# Minibinder mutations against a copper-binding protein

The target was a copper-binding protein from Pseudomonadota.

Target sequence: MKKILWLGLIGFLSMGLTGASVAQEPPVSATGVVQQVKPEQQKVKIDHDPIPALGWPAMSMYFRVKDKTVLEGVSPGDKVRFEMKKDAKGLAITRIEKAAK

Starting minibinder sequence: EPLSEEELRKAMAKIMDAIVDLVDKKGYSLDKQRIVKEKDGTTLYFELRRNGKPVFITVFLRKKQ

Computed backbone of the complex, before any changes:
């Protein structure tokens, strides 16, 4: 004895959503103060403000960057806004902009 | 009793840095991560992958009395 549910409705949706483009997450934006820049290791340490989209509290931690060019013109002490995306290895910063004070 | 905000921030940062090193230097990828606040502490969940095989790391952060 098993429950039989909703079998009468399945035929309408089985056309399938083709290649759902939702596999890629939107960029995550954050802010913080740059603490250390390591371009040859493609990393930057940022004392970042809370990031609610990720559930992260404020932390001073290293972030991977997409490539060294992301770090051009970035120096310790800079207040920045940055964007992150997930790549094949995980989360990485794709863009950093200096913020007005 | 939970960690203070400063203790939590520092511990989480060290754990995140270690995960970044695994990804950067040891051939891991990080598929998922999650932070859960609980009554007696915070738990960090990481789902990594190396050579196509999943690796799960769970870190319990709480203050021992």
């Amino acid at each position: 004895m098993k429950k039989i549910l909703w079998l009468g409705l399945i035929g309408f949706l089985s056309m399938g959503l083709t290649g759902a483009s939702v596999a890629q997450e939107p960029p995550v934006s954050a802010t913080g103060v740059v603490q250390q820049v390591k371009p040859e290791q493609q990393k930057v340490k940022i004392d970042h403000d809370p990031i609610p989209a990720l559930g992260w509290p404020a932390m001073s931690m290293y972030f991977r960057v997409k490539d060294k060019t992301v770090l051009e013109g970035v120096s310790p002490g800079d207040k920045v806004r940055f964007e992150m995306k997930k790549d094949a290895k995980g989360l990485a910063i794709t863009r950093i902009e200096k913020a007005a004070k | 009793e939970p960690l203070s905000e400063e203790e939590l921030r520092k511990a989480m940062a060290k754990i995140m840095d270690a995960i970044v090193d695994l990804v950067d230097k040891k051939g891991y990828s990080l598929d998922k991560q999650r932070i859960v606040k609980e009554k007696d502490g915070t738990t960090l969940y990481f789902e990594l992958r190396r050579n196509g095989k999943p690796v799960f790391i769970t870190v319990f952060l709480r203050k021992k009395q």

All structures and outcomes described here were computed predictions, unverified by measurement.

## F56->P

Binder F56, in the third strand, had no stable contact with the target. With F56->P, predicted binding improved greatly, and this variant became the working design. The proline rested against target F12, and the binder changed position. Proline restricts the backbone and may have reshaped the strand, so the new contact was not necessarily the whole explanation.

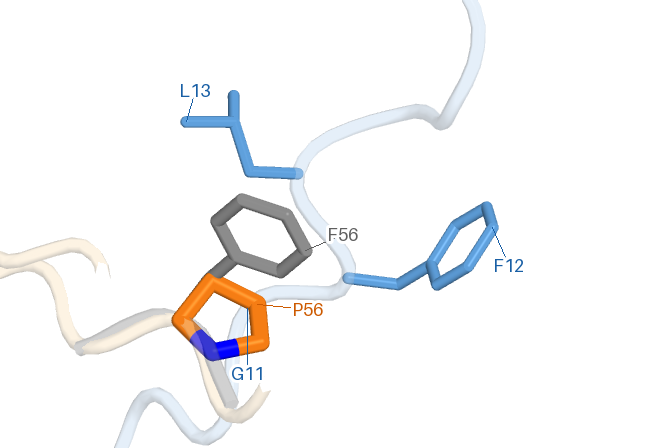
F56->P near target G11, F12 and L13, with the earlier binder overlaid on the new pose, the old side chain gray, the new one orange and target residues blue. Here and below, any dashes link polar atoms that lie close in one sampled model; the text follows the consensus of the predictions, so the two can differ.

## L30->V

Binder L30, in the first strand, formed a backbone-to-backbone hydrogen bond with target K89. The L30->V variant was predicted to bind better than the working design and replaced it. The bond persisted, while the binder shifted and its K25 no longer sat near the like-charged target K43. Reduced repulsion and the preference of beta-branched valine for strands may both have helped.

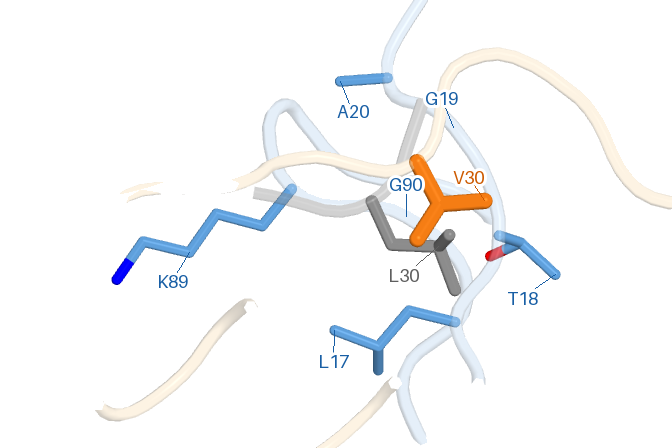
L30->V beside target K89, G90 and L17 to A20.

## R9->T

Binder R9, in the helix, only grazed target P57, A58 and M59. Introducing R9->T loosened the modelled grip, and the mutation was dropped. Threonine settled against target M59 in a shifted pose, a contact that did not explain the loss.

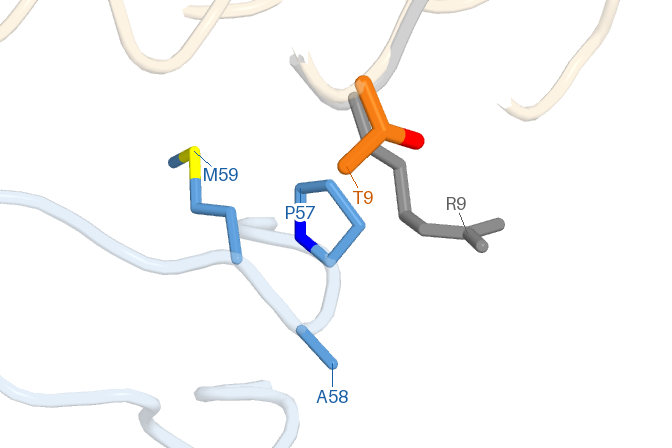
R9->T beside target P57, A58 and M59.

## V30->N

Binder V30 held the backbone hydrogen bond to target K89. Built into the working design, V30->N sharply weakened predicted binding, so valine stayed. The bond survived, and the shifted pose even brought binder R9 against target A58 and M59. Asparagine is polar and less suited to strands than valine, so it may have supported this stretch of backbone poorly.

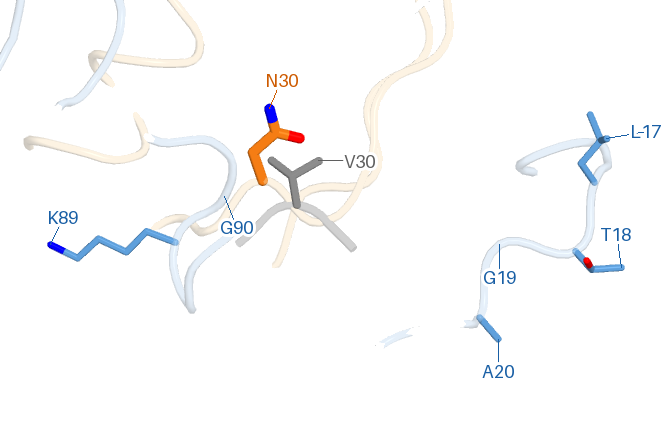
V30->N near target K89, G90 and L17 to A20.

## I19->G

Binder I19 lay in the helix without a lasting target contact. I19->G was predicted to make a far looser binder and was discarded. The variant could not be placed reliably on the target. Glycine removes hydrophobic bulk and destabilizes helices, which suggested damage to the binder's own fold.

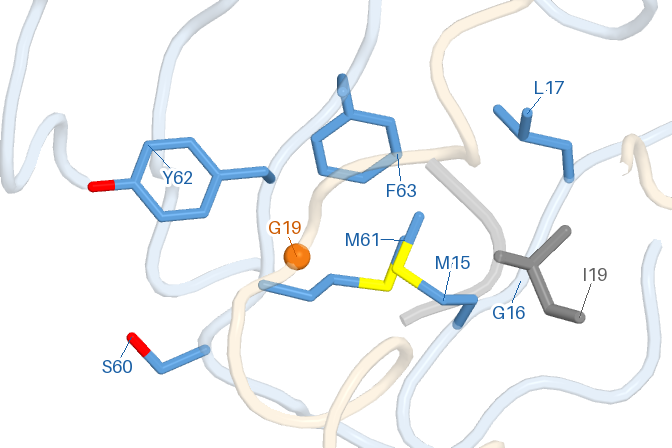
I19->G overlaid on the earlier pose, near target M15 to L17 and S60 to F63.

## I15->V + E47->L

Neither binder I15, in the helix, nor E47, in the second strand, consistently touched the target. With I15->V + E47->L, predicted binding held about level, and the working design was retained. The pose moved, but neither new residue engaged the target, which may explain why the pair was tolerated.

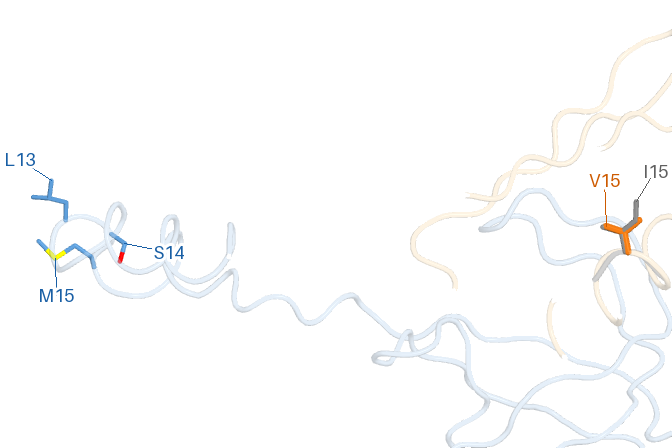
I15->V near target L13, S14 and M15.

## K14->Q

Binder K14 was another helix residue without a regular target partner. The K14->Q variant was computed to bind about as well as the working design and was not adopted. Glutamine also found no partner, despite a shift in pose. The positive charge here appeared dispensable.

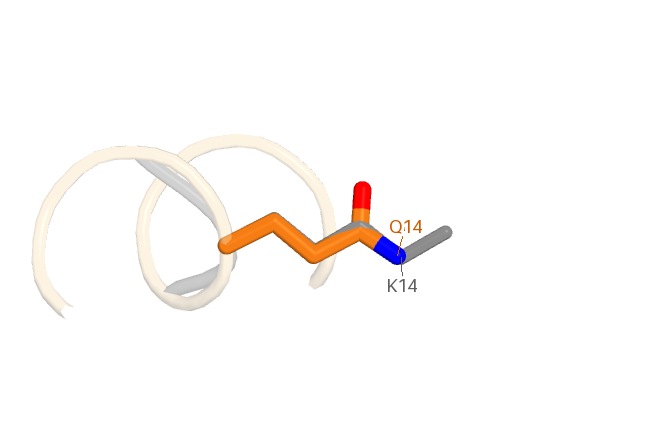
K14->Q, with no target residue near enough to show.

## I19->W + V23->W

In the binder's helix, I19 had no stable target contact, while V23 lay against target R64 and K89. Grafting on I19->W + V23->W greatly loosened the predicted grip, and both were dropped. No reliable bound arrangement emerged. The bulky tryptophans may have crowded the fold or the interface, but their effects could not be separated.

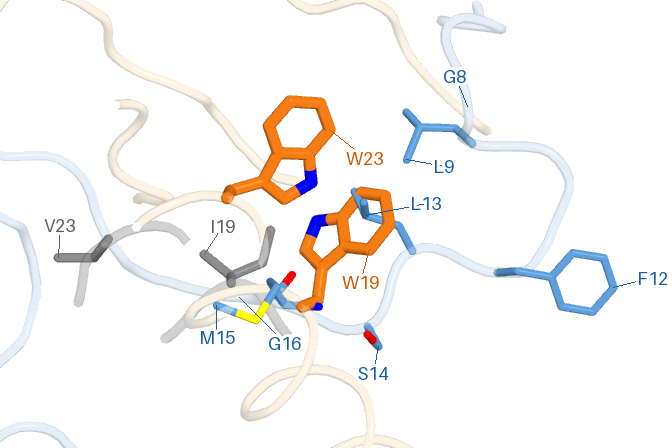
I19->W + V23->W overlaid on the earlier pose, near target G8, L9 and F12 to G16.

## E5->P + D31->E

Binder E5, early in the helix, had no lasting target contact, and first-strand D31 made a backbone hydrogen bond to target K86. Together, E5->P + D31->E weakened modelled binding severely and were not kept. The pose shifted, with E31 preserving the bond and P5 still unengaged. Proline may have distorted the helix, though this variant alone could not assign the loss to either mutation.

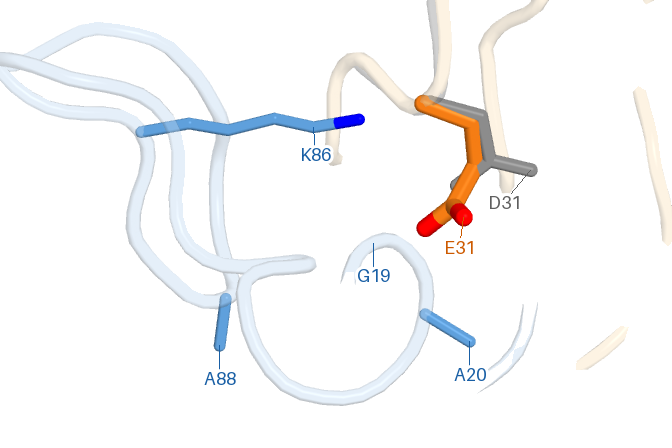
D31->E near target G19, A20, K86 and A88.

## A18->V + V30->Q

Binder A18, in the helix, had no consistent target partner, whereas V30 bonded to the backbone of target K89. A18->V + V30->Q gave a much looser binder in the prediction, leaving the working design unchanged. Q30 kept the bond in an altered pose, and V18 gained no stable contact. Placing a beta-branched residue in the helix, removing one from the strand, or both could have been costly.

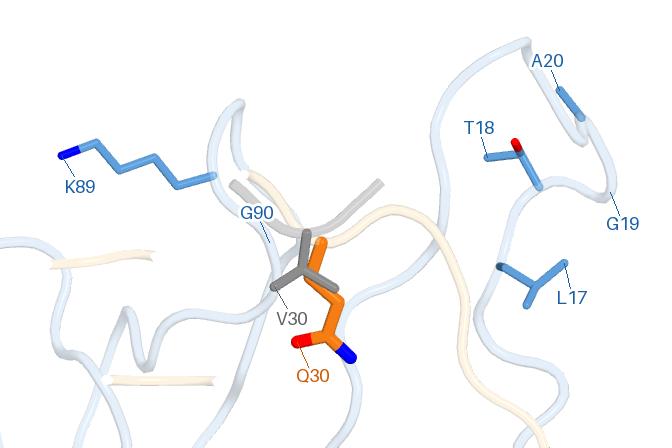
V30->Q beside target K89, G90 and L17 to A20.

## A18->Q

Binder A18, which did not regularly touch the target, was next mutated alone. With A18->Q, predicted binding worsened greatly, and alanine was retained. The binder moved, but glutamine made no lasting target contact, so the contacts offered no explanation. The position may simply have needed a small side chain.

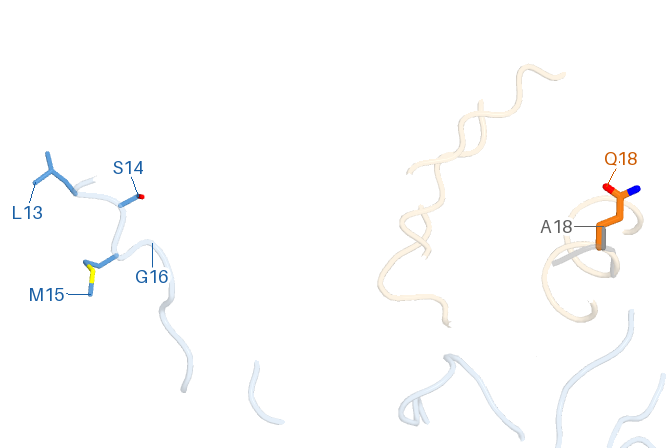
A18->Q near target L13 to G16.

## K14->E + V30->L

Binder K14 had no stable target contact, and V30 paired with the backbone of target K89. The K14->E + V30->L variant was predicted to bind far worse than the working design and was set aside. In the shifted pose, E14 remained unengaged and L30 kept the bond. Leucine had already fared worse than valine here and probably contributed, although the charge reversal could have added to the loss.

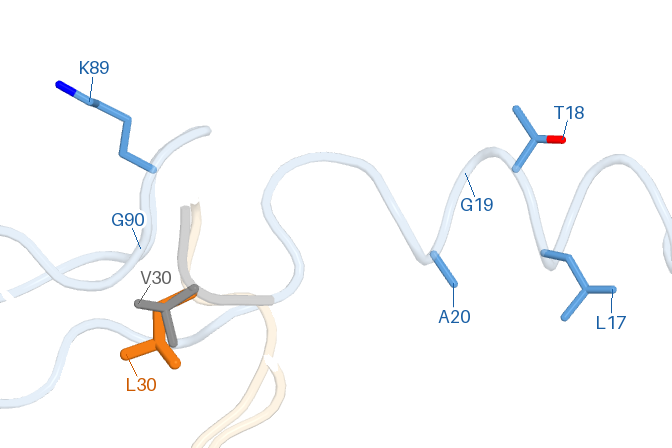
V30->L near target K89, G90 and L17 to A20.

## A13->G + K37->I

Binder A13, in the helix, rested on target M59, while first-strand K37 had no persistent contact. Adding A13->G + K37->I improved the predicted grip, and this variant became the working design.

G13 only brushed target M59, S60 and M61, while I37 lay against target P57. As the pose shifted, binder I35 also reached P57 and binder R9 met M59, whereas binder M12 left M59 and binder D17 left M61. Replacing lysine with a hydrophobic residue plausibly suited the nonpolar proline ring, and glycine may have let the helix settle differently. Neither mutation was tested alone.

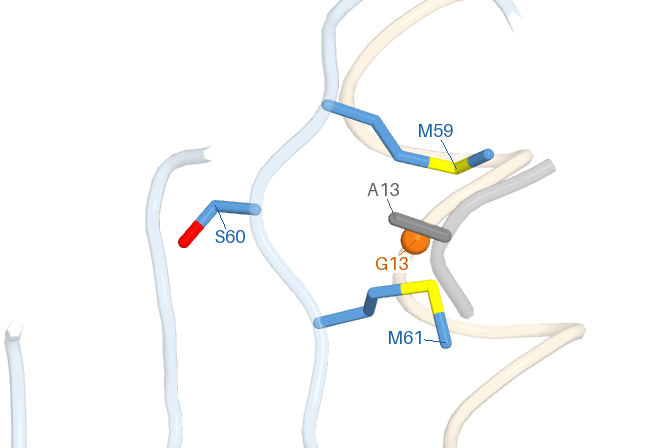
A13->G beside target M59, S60 and M61.

## M16->Y

Binder M16, in the helix, nestled against target W56, M59 and M61. Placed in the working design, M16->Y greatly weakened computed binding and was rejected. Tyrosine touched the same residues, and binder M12 regained target M59, but binder I35 lost target P57. A rigid ring with a polar tip probably fitted this hydrophobic patch less well than flexible methionine.

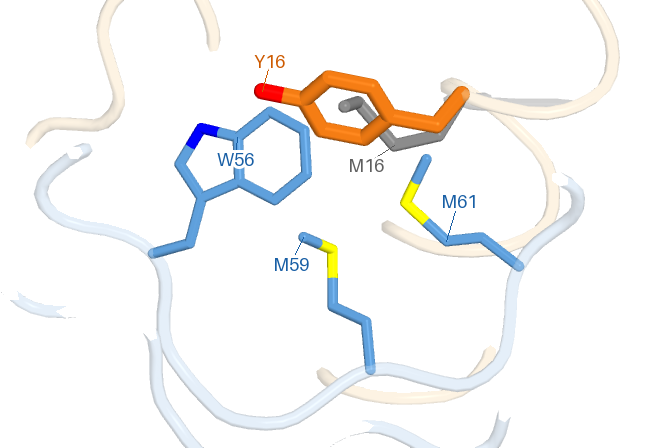
M16->Y against target W56, M59 and M61.

## D31->E

Binder D31, with its backbone hydrogen bond to target K86, was now mutated alone. D31->E left the binder neither clearly tighter nor looser in the prediction, and aspartate stayed. Glutamate preserved the bond, which appeared insensitive to the added length. This pointed toward E5->P as the cause of the earlier paired loss, although the working design had since changed.

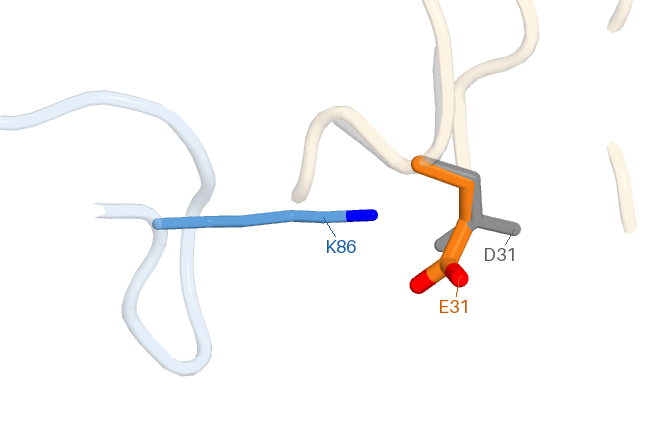
D31->E beside target K86, with the earlier binder overlaid on the new pose.

## D17->N

Binder D17, in the helix, lay against target Y62 and hydrogen-bonded to its backbone. With D17->N, predicted binding stayed about the same, and the mutation was not carried forward. Asparagine kept both interactions, though binder V23 lost touch with target R64. Shape and hydrogen bonding seemed to matter more here than charge.

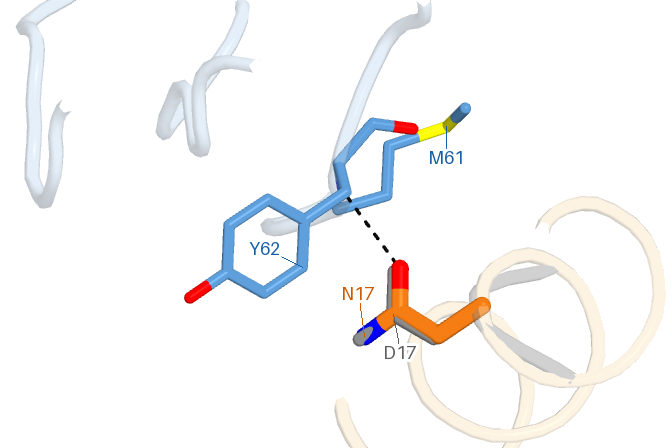
D17->N beside target M61 and Y62.

## A13->G + L30->V + K37->I + F56->P

The best design overall combined these mutations. It was predicted to bind far better than the starting design, with a confidently modelled interface.

Final sequence: EPLSEEELRKAMGKIMDAIVDLVDKKGYSVDKQRIVIEKDGTTLYFELRRNGKPVPITVFLRKKQ

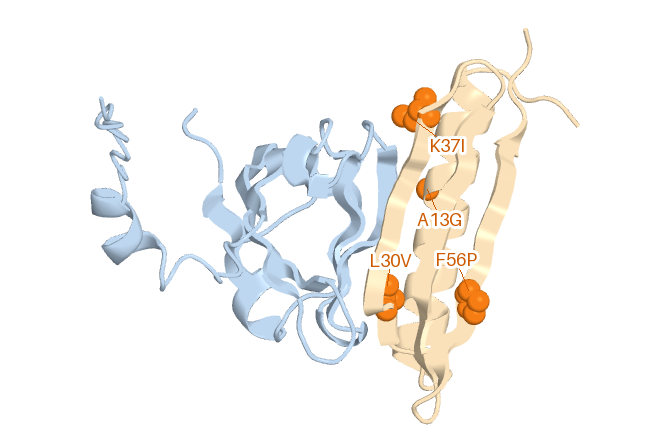
The final complex, with the target pale blue, the binder pale orange and the side chains changed from the start shown as orange spheres.

## What the predictions favored

The predictions favored nonpolar cover for target W56, P57, M59 and M61, supplied chiefly by binder M12, M16, I35 and I37, with R9 and Q33 alongside. Flexible methionine was strongly preferred to tyrosine at binder position 16. The evidence for I37 and G13 applied only to the pair.

Around that patch, binder position 17 accepted a short hydrogen-bonding side chain, aspartate or asparagine, against target Y62. Acidic binder D21 formed a salt bridge with target K43, binder V23 met target R64 and K89, and binder S29 also touched K89, although none of these three was varied alone. Binder positions 30 and 31 made backbone hydrogen bonds to target K89 and K86, respectively. Position 30 favored valine over leucine, asparagine and possibly glutamine, while position 31 tolerated either acidic residue.

Binder residues without stable contacts in the final interface mattered too. The predictions favored keeping P56, small A18 and hydrophobic I19. They argued against threonine at position 9, paired tryptophans at 19 and 23 and, less certainly, proline at 5.